The target was the photosystem II reaction center Psb28 protein from Synechocystis sp.

Target sequence: AEIQFSKGVAETVVPEVRLSKSKNGQSGMAKFYFLEPTILAKESTDDITGMYLIDDEGEIITREVKGKFINGRPTAIEATVILNSQPEWDRFMRFMERYGAENGLGFSKSE

Starting antibody Fv (chains numbered sequentially; H: marks heavy, L: light, and no prefix the target): VH: QVQLVQSGAEVKKPGASVKVSCKASGYTFTNFYINWVRQAPGQGLEWMGDINTKSGKTQYDKKFQGRVTMTRDTSISTAYMELSRLRSDDTAVYYCARDLRLGNFYFAMDVWGQGTTVTVSS VL: DIQMTQSPSFLSASVGDRVTITCRASQGIEFSLAWYQQKPEKAPKRLIYAATVLSSGVPSRFSGSGSGTEFTLTISSLQPEDFATYYCQQVYSYPFTFGQGTKLEIK

Computed backbone of the complex, before any changes:
């Protein structure tokens, strides 16, 4: 499982992820924060066309991708995945389990 | 395949110590916490503590503070739980279980060991 | 410490029944709740995490709901293999406490 911001280019920085769910359980949102992601370290500010969550079941796509700038340079990426049904939520959670198992996760700072 | 395999059953006398091992296979050990949970005969599940397998940092339930030590050896993908000054009410099945955490989100325990029966009798 | 209280502690039901088990937290835990199924002499199996998300391989007759302090596990049409003991657990803050369990038996 991997995350790409440009098709074919794996992102190696593991994001912080925050999950929100509606009270009725029918929809949810995941916010991703990538500090100094690999895609931004390249000389050319390249083809950030979205965020692509890729595993053996296929891909999940969001175009809600925003750069954060310091001194005129993008330093972080924030991305939002909106999940509009329980099947989409379940599919997303299966991706996150695979991704986290393979890539290591950000452990909580409070520990 | 992902699995956690625990050491075998133990019979101990009051006052002794027991050390249970939990060997992981089929996944990257340092990507998950290991929890220890026990269950006395006919009773419910009781969380004892966990260990961050990468850092070695631990958190224990206050009930076991001072008697429990959780460790791991990353070179052999194995976690350990040692309980000292055993009493008859420590008789239980002891489980290890991994949990995945992503940021502040906790997936809870998806893979469990088979359990280790520890019997403390006089 | 956050106390987790399940109700009922014991439930007798027939195959085909709709079964509801409730778990209440003594403090708000948002959606940081899991449900486990345990059969005799077996390790627990995670059914649901994040209050509502079905674990891989768990039949769709299982569902979870709730947030904050009150949570429900529902089995929509009970099957023979569902007779087991069920536990909730909060994973919001240490220590990660379990409910006392609900034993579901055939009527």
């Amino acid at each position: 499982a991997e995350i790409q911001f440009s098709k074919g280019v794996a992102e190696t920085v593991v994001p912080e992820v925050r999950l929100s769910k509606s009270k009725n359980g029918q929809s949810g949102m995941a916010k991703f924060y990538f500090l100094e992601p690999t895609i931004l370290a390249k000389e050319s500010t390249d083809d950030i066309t979205g965020m692509y969550l890729i595993d053996d079941e296929g891909e999940i796509i969001t175009r809600e991708v925003k750069g954060k700038f310091i001194n005129g340079r993008p330093t972080a990426i924030e991305a939002t995945v909106i999940l509009n049904s329980q099947p989409e939520w379940d599919r997303f959670m299966r991706f996150m389990e695979r991704y986290g198992a393979e890539n290591g996760l950000g452990f909580s700072k409070s520990e | 395949q992902v699995q956690l395999v625990q050491s075998g059953a133990e019979v101990k006398k009051p006052g002794a110590s027991v050390k249970v091992s939990c060997k992981a296979s089929g996944y990257t050990f340092t990507n998950f916490y290991i929890n220890w949970v026990r269950q006395a005969p006919g009773q419910g599940l009781e969380w004892m503590g966990d260990i961050n397998t990468k850092s070695g940092k631990t958190q224990y339930d206050k009930k076991f503070q001072g008697r429990v030590t959780m460790t791991r050896d990353t070179s052999i993908s194995t976690a350990y739980m040692e309980l000292s000054r055993l009493r008859s009410d420590d008789t239980a099945v002891y489980y290890c279980a991994r949990d995945l955490r992503l940021g502040n989100f906790y997936f809870a325990m998806d893979v469990w060991g088979q359990g280790t029966t520890v019997t403390v009798s006089s | 410490d956050i106390q987790m209280t399940q109700s009922p502690s014991f439930l007798s039901a027939s195959v085909g029944d709709r079964v509801t088990i409730t778990c209440r937290a003594s403090q708000g835990i948002e959606f940081s709740l899991a449900w486990y199924q345990q059969k005799p002499e077996k390790a627990p199996k995670r059914l649901i995490y994040a209050a509502t998300v079905l674990s891989s391989g768990v039949p769709s007759r299982f569902s979870g709901s709730g947030s904050g302090t009150e949570f429900t596990l529902t089995i929509s049409s009970l099957q023979p293999e569902d007779f087991a003991t069920y536990y909730c657990q909060q994973v919001y803050s240490y220590p990660f406490t379990f409910g006392q369990g609900t034993k579901l038996e055939i009527k």

All structures and changes in binding described here were predicted, not measured.

## Mutant 1

H:Phe32→Trp enlarged a CDR-H1 ring that rested on helical Ala101. By the model, the mutant was more likely to bind, and it became the running best. Tryptophan kept the same partner, perhaps covering it more fully.

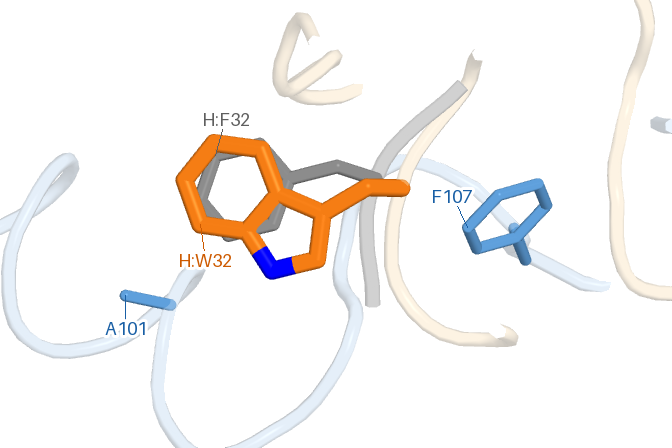
H:Phe32→Trp near Ala101 and Phe107, with the old side chain gray, the new one orange and target residues blue. The close-ups each come from a single predicted structure, whose polar contacts are dashed; the text follows the consensus of the predictions, so the two can differ.

## Mutant 2

H:Lys57→Asn replaced a CDR-H2 lysine that grazed Glu111. The predicted likelihood of binding hardly moved, and the swap was dropped. Asparagine only brushed Ser110, suggesting a peripheral position, although H:Gln59 and H:Arg101 gained hydrogen bonds to the target's tail.

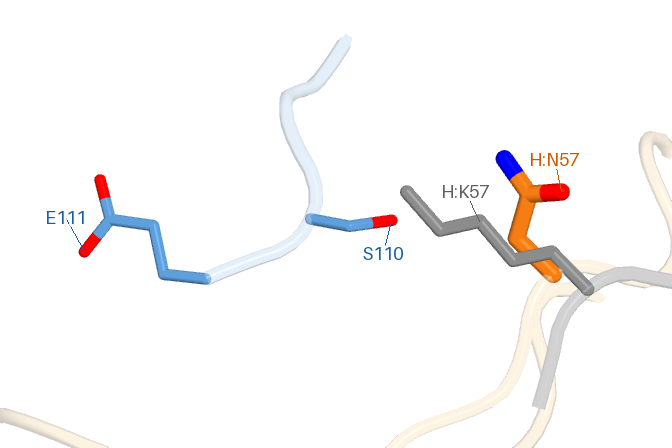
H:Lys57→Asn beside Ser110 and Glu111.

## Mutant 3

H:Arg101→Pro and H:Leu102→Met in CDR-H3 accompanied L:Val53→Asn in CDR-L2. Arginine had shared a backbone hydrogen bond with Gly106, leucine had touched Val17, Leu19, Met96 and Leu105, and valine Asp90 and Met93. The model rated this mutant less likely to bind, and it was discarded. Proline met Leu105, methionine shifted toward Tyr99 and Phe107, and asparagine bonded to the Asp90 backbone. Losing the Gly106 bond may have contributed, but no swap was isolated.

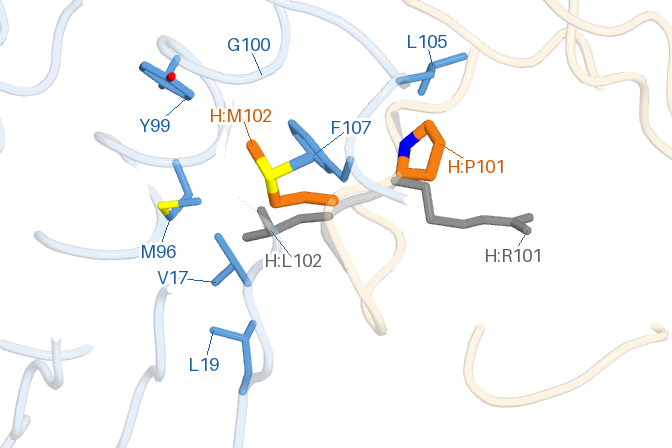
H:Leu102→Met and H:Arg101→Pro among Val17, Leu19, Met96, Tyr99 and Leu105.

## Mutant 4

H:Trp32→Ser, H:Arg101→Lys and L:Thr52→Ser altered residues contacting Ala101, Gly106 and the Gln86/Asp90 pair, respectively. Binding was about as likely in the model, so the running best stood. H:Ser32 left Ala101, while the other two kept their hydrogen bonds. A new salt bridge from lysine to Glu111 may have offset lost packing.

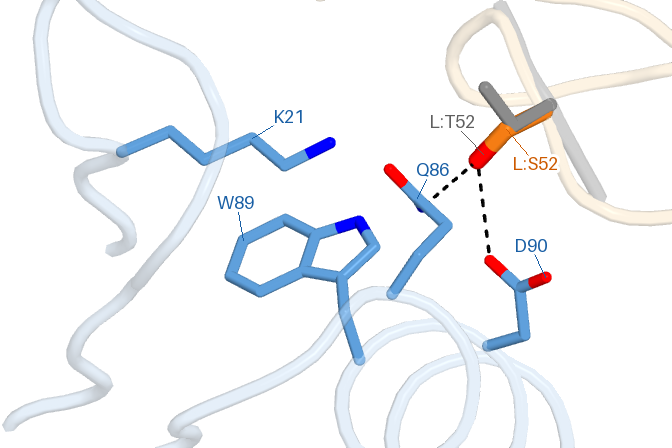
L:Thr52→Ser near Gln86, Trp89 and Asp90.

## Mutant 5

H:Lys57→Asn, H:Leu102→Met and H:Gly103→Tyr were combined. Lysine had skimmed Glu111 and glycine Val17, while leucine lay in the hydrophobic patch around Leu19 and Met96. This mutant was more likely to bind, by the model, and all three swaps were carried forward. Tyrosine lay against Glu16, Arg18 and Lys109, with backbone hydrogen bonds to Val17 and Lys109. Methionine reached Met93, and asparagine stayed peripheral. Broader contact with the target's strand plausibly helped, though the credit could not be divided.

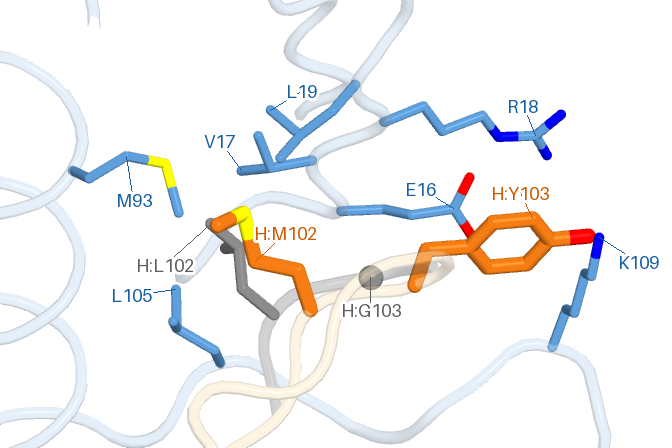
H:Leu102→Met and H:Gly103→Tyr with Glu16, Val17, Arg18, Met93 and Lys109.

## Mutant 6

H:Trp32→Phe restored the original ring against Ala101, and H:Tyr106→Asn replaced a CDR-H3 residue hydrogen-bonded to Ser108. The model judged binding more likely, making this the running best. Phenylalanine held Ala101, H:Asn31 gained a bond to that residue's backbone, and H:Asn106 had no stable partner. Since tryptophan alone had been preferred earlier, the swap at H:106 may have driven the gain, but the contacts did not show how.

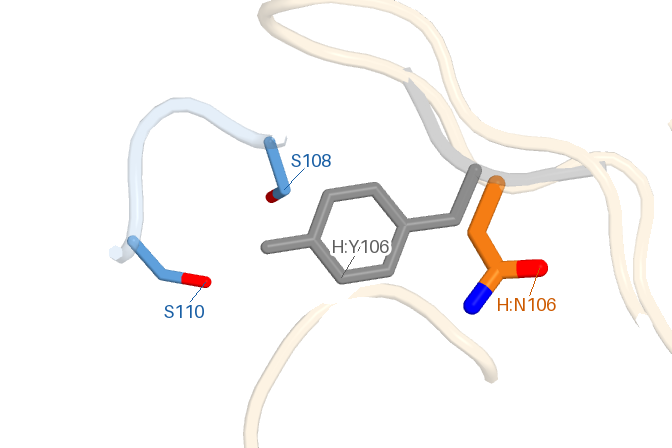
H:Tyr106→Asn near Ser108 and Ser110.

## Mutant 7

The swaps were H:Asn57→Lys, H:Leu100→Phe and H:Tyr103→Thr. Asparagine had grazed Glu111, the CDR-H3 leucine had touched Glu97, Gly100 and Leu105, and tyrosine had spanned Glu16, Arg18 and Lys109. Binding became less likely by the model, and none was kept. Lysine formed a salt bridge with Glu111 and phenylalanine added Phe107, but threonine held only Glu16. The reduced reach at H:103 or extra bulk at H:100 may have outweighed those additions.

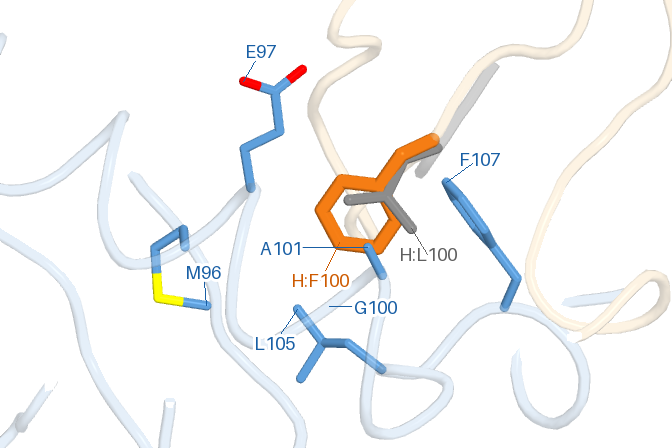
H:Leu100→Phe among Glu97, Gly100, Leu105 and Phe107.

## Mutant 8

H:Leu100→Val shortened the side chain lying against Glu97, Gly100 and Leu105. The modelled chance of binding was essentially unchanged, and leucine stayed. Valine retained only Gly100; new hydrogen bonds from H:Ser55 and H:Asn57 to Glu111 possibly compensated.

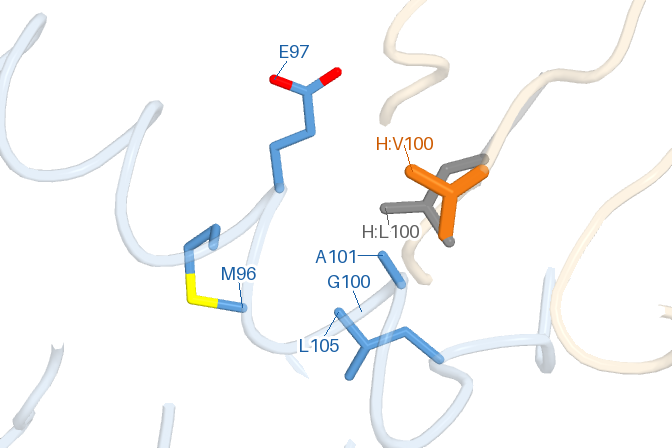
H:Leu100→Val near Glu97, Gly100 and Leu105.

## Mutant 9

H:Phe105→Tyr added a hydroxyl to the CDR-H3 ring contacting Leu19 and Met93. The model found binding similarly likely, and phenylalanine remained. Tyrosine kept both partners, suggesting that the shared ring supplied the packing.

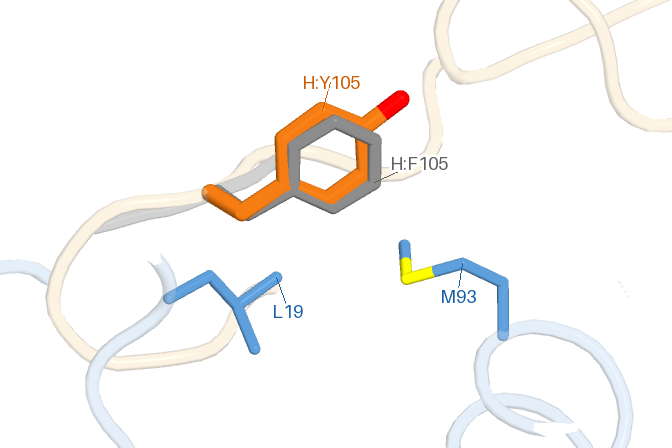
H:Phe105→Tyr against Leu19 and Met93.

## Mutant 10

H:Asn52→Tyr was paired with H:Leu100→Phe. The CDR-H2 asparagine had touched Phe107 and hydrogen-bonded to Glu111; leucine had met Glu97, Gly100 and Leu105. The pair left the antibody less likely to bind, by the model, and was set aside. H:Tyr52 found no lasting contact, phenylalanine lost Glu97, and H:Tyr103 released Lys109. Two larger rings may have displaced the target's tail.

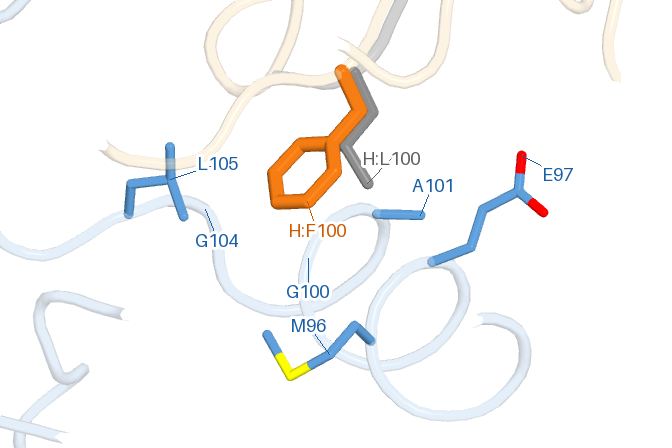
H:Leu100→Phe beside Glu97, Gly100 and Leu105.

## Mutant 11

H:Met102→Phe and H:Tyr103→Pro changed neighbors that contacted the hydrophobic patch and Glu16, Arg18 and Lys109, respectively. Predicted to be less likely to bind, the mutant was rejected. Phenylalanine preserved the patch contacts, whereas proline lost Arg18 and the backbone bond to Lys109. Proline's rigidity and missing amide hydrogen offered a plausible cause, though phenylalanine could not be excluded.

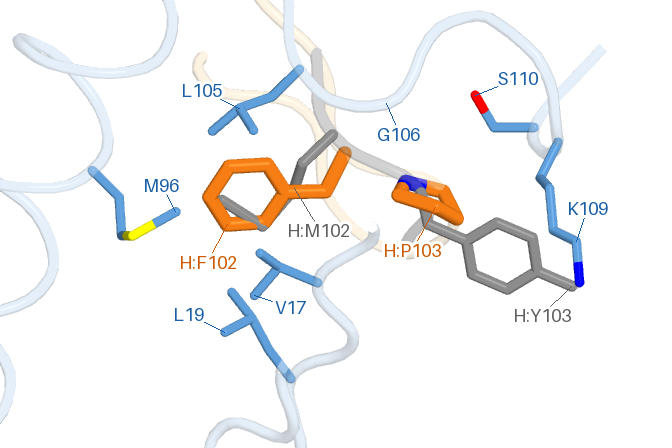
H:Met102→Phe and H:Tyr103→Pro with Val17, Leu19, Met96 and Lys109.

## Mutant 12

H:Asn31→Phe in CDR-H1 joined L:Tyr49→Gly in the framework and L:Tyr94→His in CDR-L3. The old residues had, in order, bonded to the Ala101 backbone, bonded to Glu97 and brushed Ser110. The model saw little change in the likelihood of binding, and the running best held. Phenylalanine covered Glu102, Asn103 and Gly104, perhaps balancing glycine's loss of Glu97; histidine remained marginal.

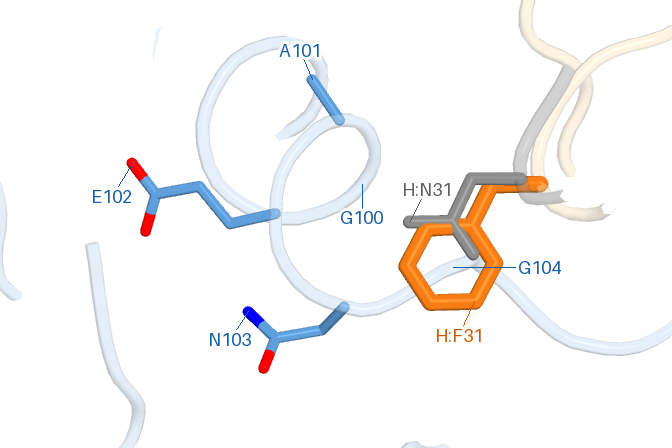
H:Asn31→Phe along Ala101, Glu102, Asn103 and Gly104.

## Mutant 13

H:Asn31→Leu replaced the residue bonded to Ala101, and H:Arg101→Val one that now only skimmed Leu105, Gly106 and Ser108. By the model, binding was less likely, so neither was retained. Leucine touched Asn103 and Gly104, and valine met Lys109. The Ala101 bond and the one from H:Tyr103 to Lys109 both disappeared, which may have accounted for the decline.

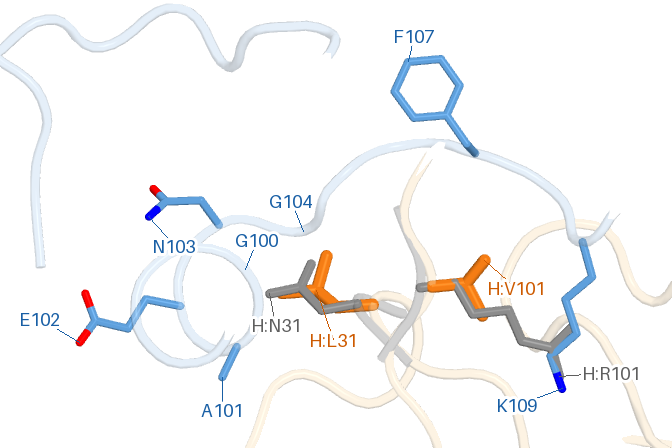
H:Asn31→Leu and H:Arg101→Val near Ala101, Asn103, Gly104 and Lys109.

## Mutant 14

H:Tyr103→Ala removed the ring lying across Glu16, Arg18 and Lys109. The mutant was about as likely to bind in the model, and tyrosine stayed. Alanine lost Lys109 but still reached Glu16 and Arg18, suggesting that neither the ring nor the Lys109 bond was essential.

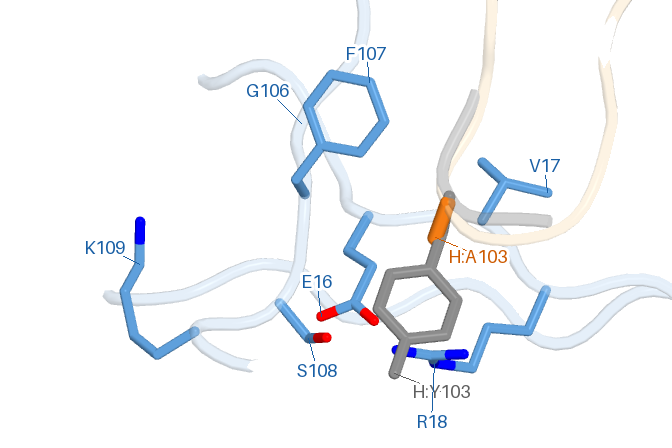
H:Tyr103→Ala beside Glu16, Arg18 and Lys109.

## Mutant 15

H:Tyr33→Asp, H:Met102→Phe and H:Tyr103→Thr replaced a CDR-H1 hydrogen-bond partner of Glu111 and the CDR-H3 pair covering the hydrophobic patch and adjoining strand. The computed likelihood of binding fell, and the swaps were dropped. Aspartate made no persistent contact, phenylalanine kept the patch, and threonine bonded to Val17 and Lys109. Repulsion between aspartate and Glu111 was one possible cause, though both other swaps had also appeared in disfavored mutants.

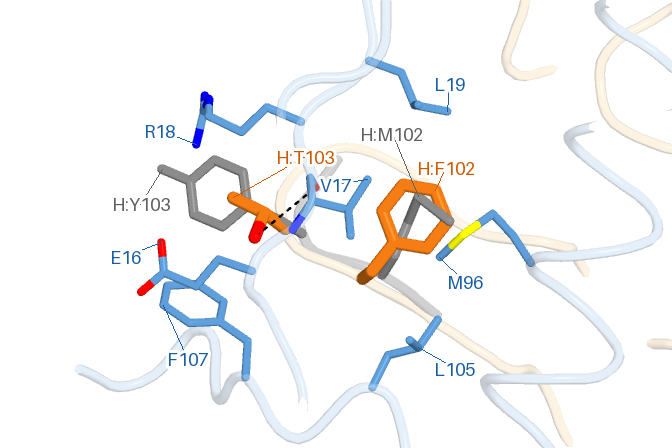
H:Tyr103→Thr and H:Met102→Phe among Val17, Arg18, Leu19, Met96 and Phe107.

## Mutant 16

H:Asn52→Tyr alone replaced the residue touching Phe107 and Glu111. Binding was neither clearly more nor less likely by the model, leaving the running best unchanged. Tyrosine kept Phe107 but lost Glu111, perhaps offset by new H:Tyr33 contacts with Phe107 and Ser108. This pointed to H:Leu100→Phe, or the combination, as the liability in mutant 10.

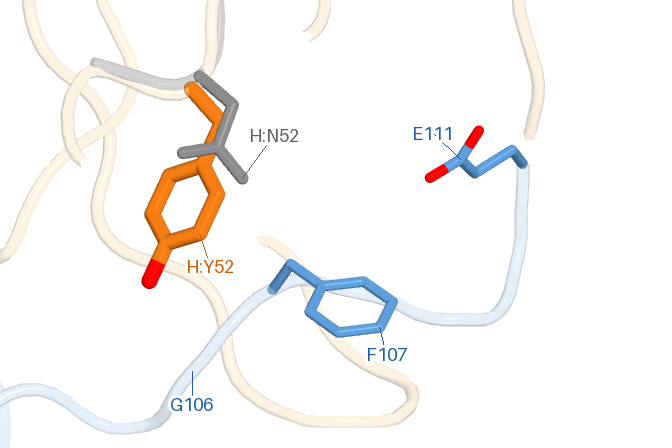
H:Asn52→Tyr near Gly106, Phe107 and Glu111.

## Mutant 17

H:Asn57→Lys, H:Asp99→Ser and H:Arg101→Lys changed loosely engaged residues: asparagine and arginine had grazed the tail, and the CDR-H3 aspartate had no regular partner. The modelled likelihood of binding held about level, and none was adopted. H:Lys57 bonded to the Glu111 backbone, H:Lys101 met Phe107, and serine stayed unengaged. These gains may have been cancelled as H:Tyr103 left Lys109 and L:Phe31 left Leu19.

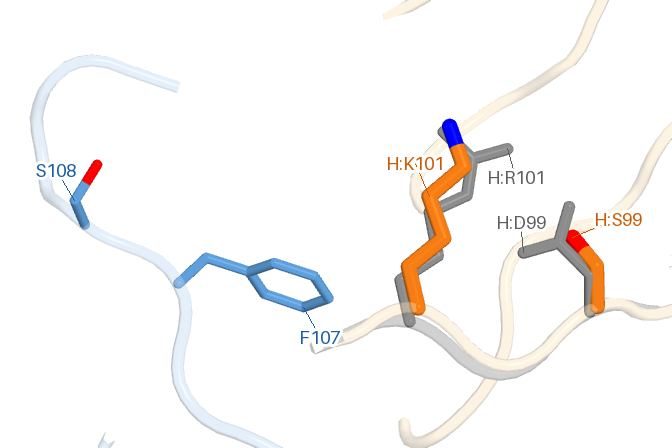
H:Arg101→Lys and H:Asp99→Ser with Phe107 and Ser108.

## Overall design and target preferences

Mutant 6 was the best overall and, by the model, far more likely to bind than the start. It carried H:Lys57→Asn, H:Leu102→Met, H:Gly103→Tyr and H:Tyr106→Asn.

Final sequence: VH: QVQLVQSGAEVKKPGASVKVSCKASGYTFTNFYINWVRQAPGQGLEWMGDINTKSGNTQYDKKFQGRVTMTRDTSISTAYMELSRLRSDDTAVYYCARDLRMYNFNFAMDVWGQGTTVTVSS VL: DIQMTQSPSFLSASVGDRVTITCRASQGIEFSLAWYQQKPEKAPKRLIYAATVLSSGVPSRFSGSGSGTEFTLTISSLQPEDFATYYCQQVYSYPFTFGQGTKLEIK

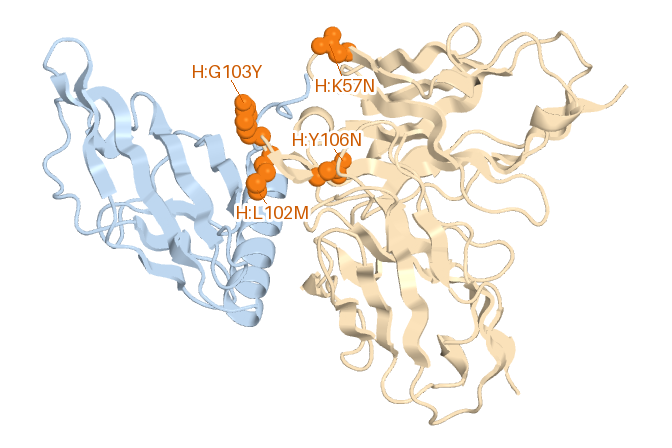
The final complex, with the target pale blue, the binder pale orange and side chains differing from the start as orange spheres.

The predictions favored a hydrophobic CDR-H3 against Val17, Leu19, Met93, Met96 and Leu105, with leucine or valine at H:100, methionine at H:102, phenylalanine or tyrosine at H:105, and the unvaried H:Phe107. Tyrosine or alanine at H:103 reached Glu16 and Arg18, and asparagine suited H:106 without steady target contact.

Around this core, H:Asn31 bonded to Ala101, H:Tyr33 and H:Asn52 to Glu111, and L:Thr52 to Gln86 and Asp90, while L:Arg46 formed a salt bridge with Glu97. Extra bonds to Glu111 brought no clear predicted benefit.

The predictions disfavored combinations containing proline at H:101 or H:103, phenylalanine at H:100 or H:102, threonine at H:103, aspartate at H:33, or H:Leu31 with H:Val101. None of these swaps was tested alone, so the case for avoiding each remained tentative.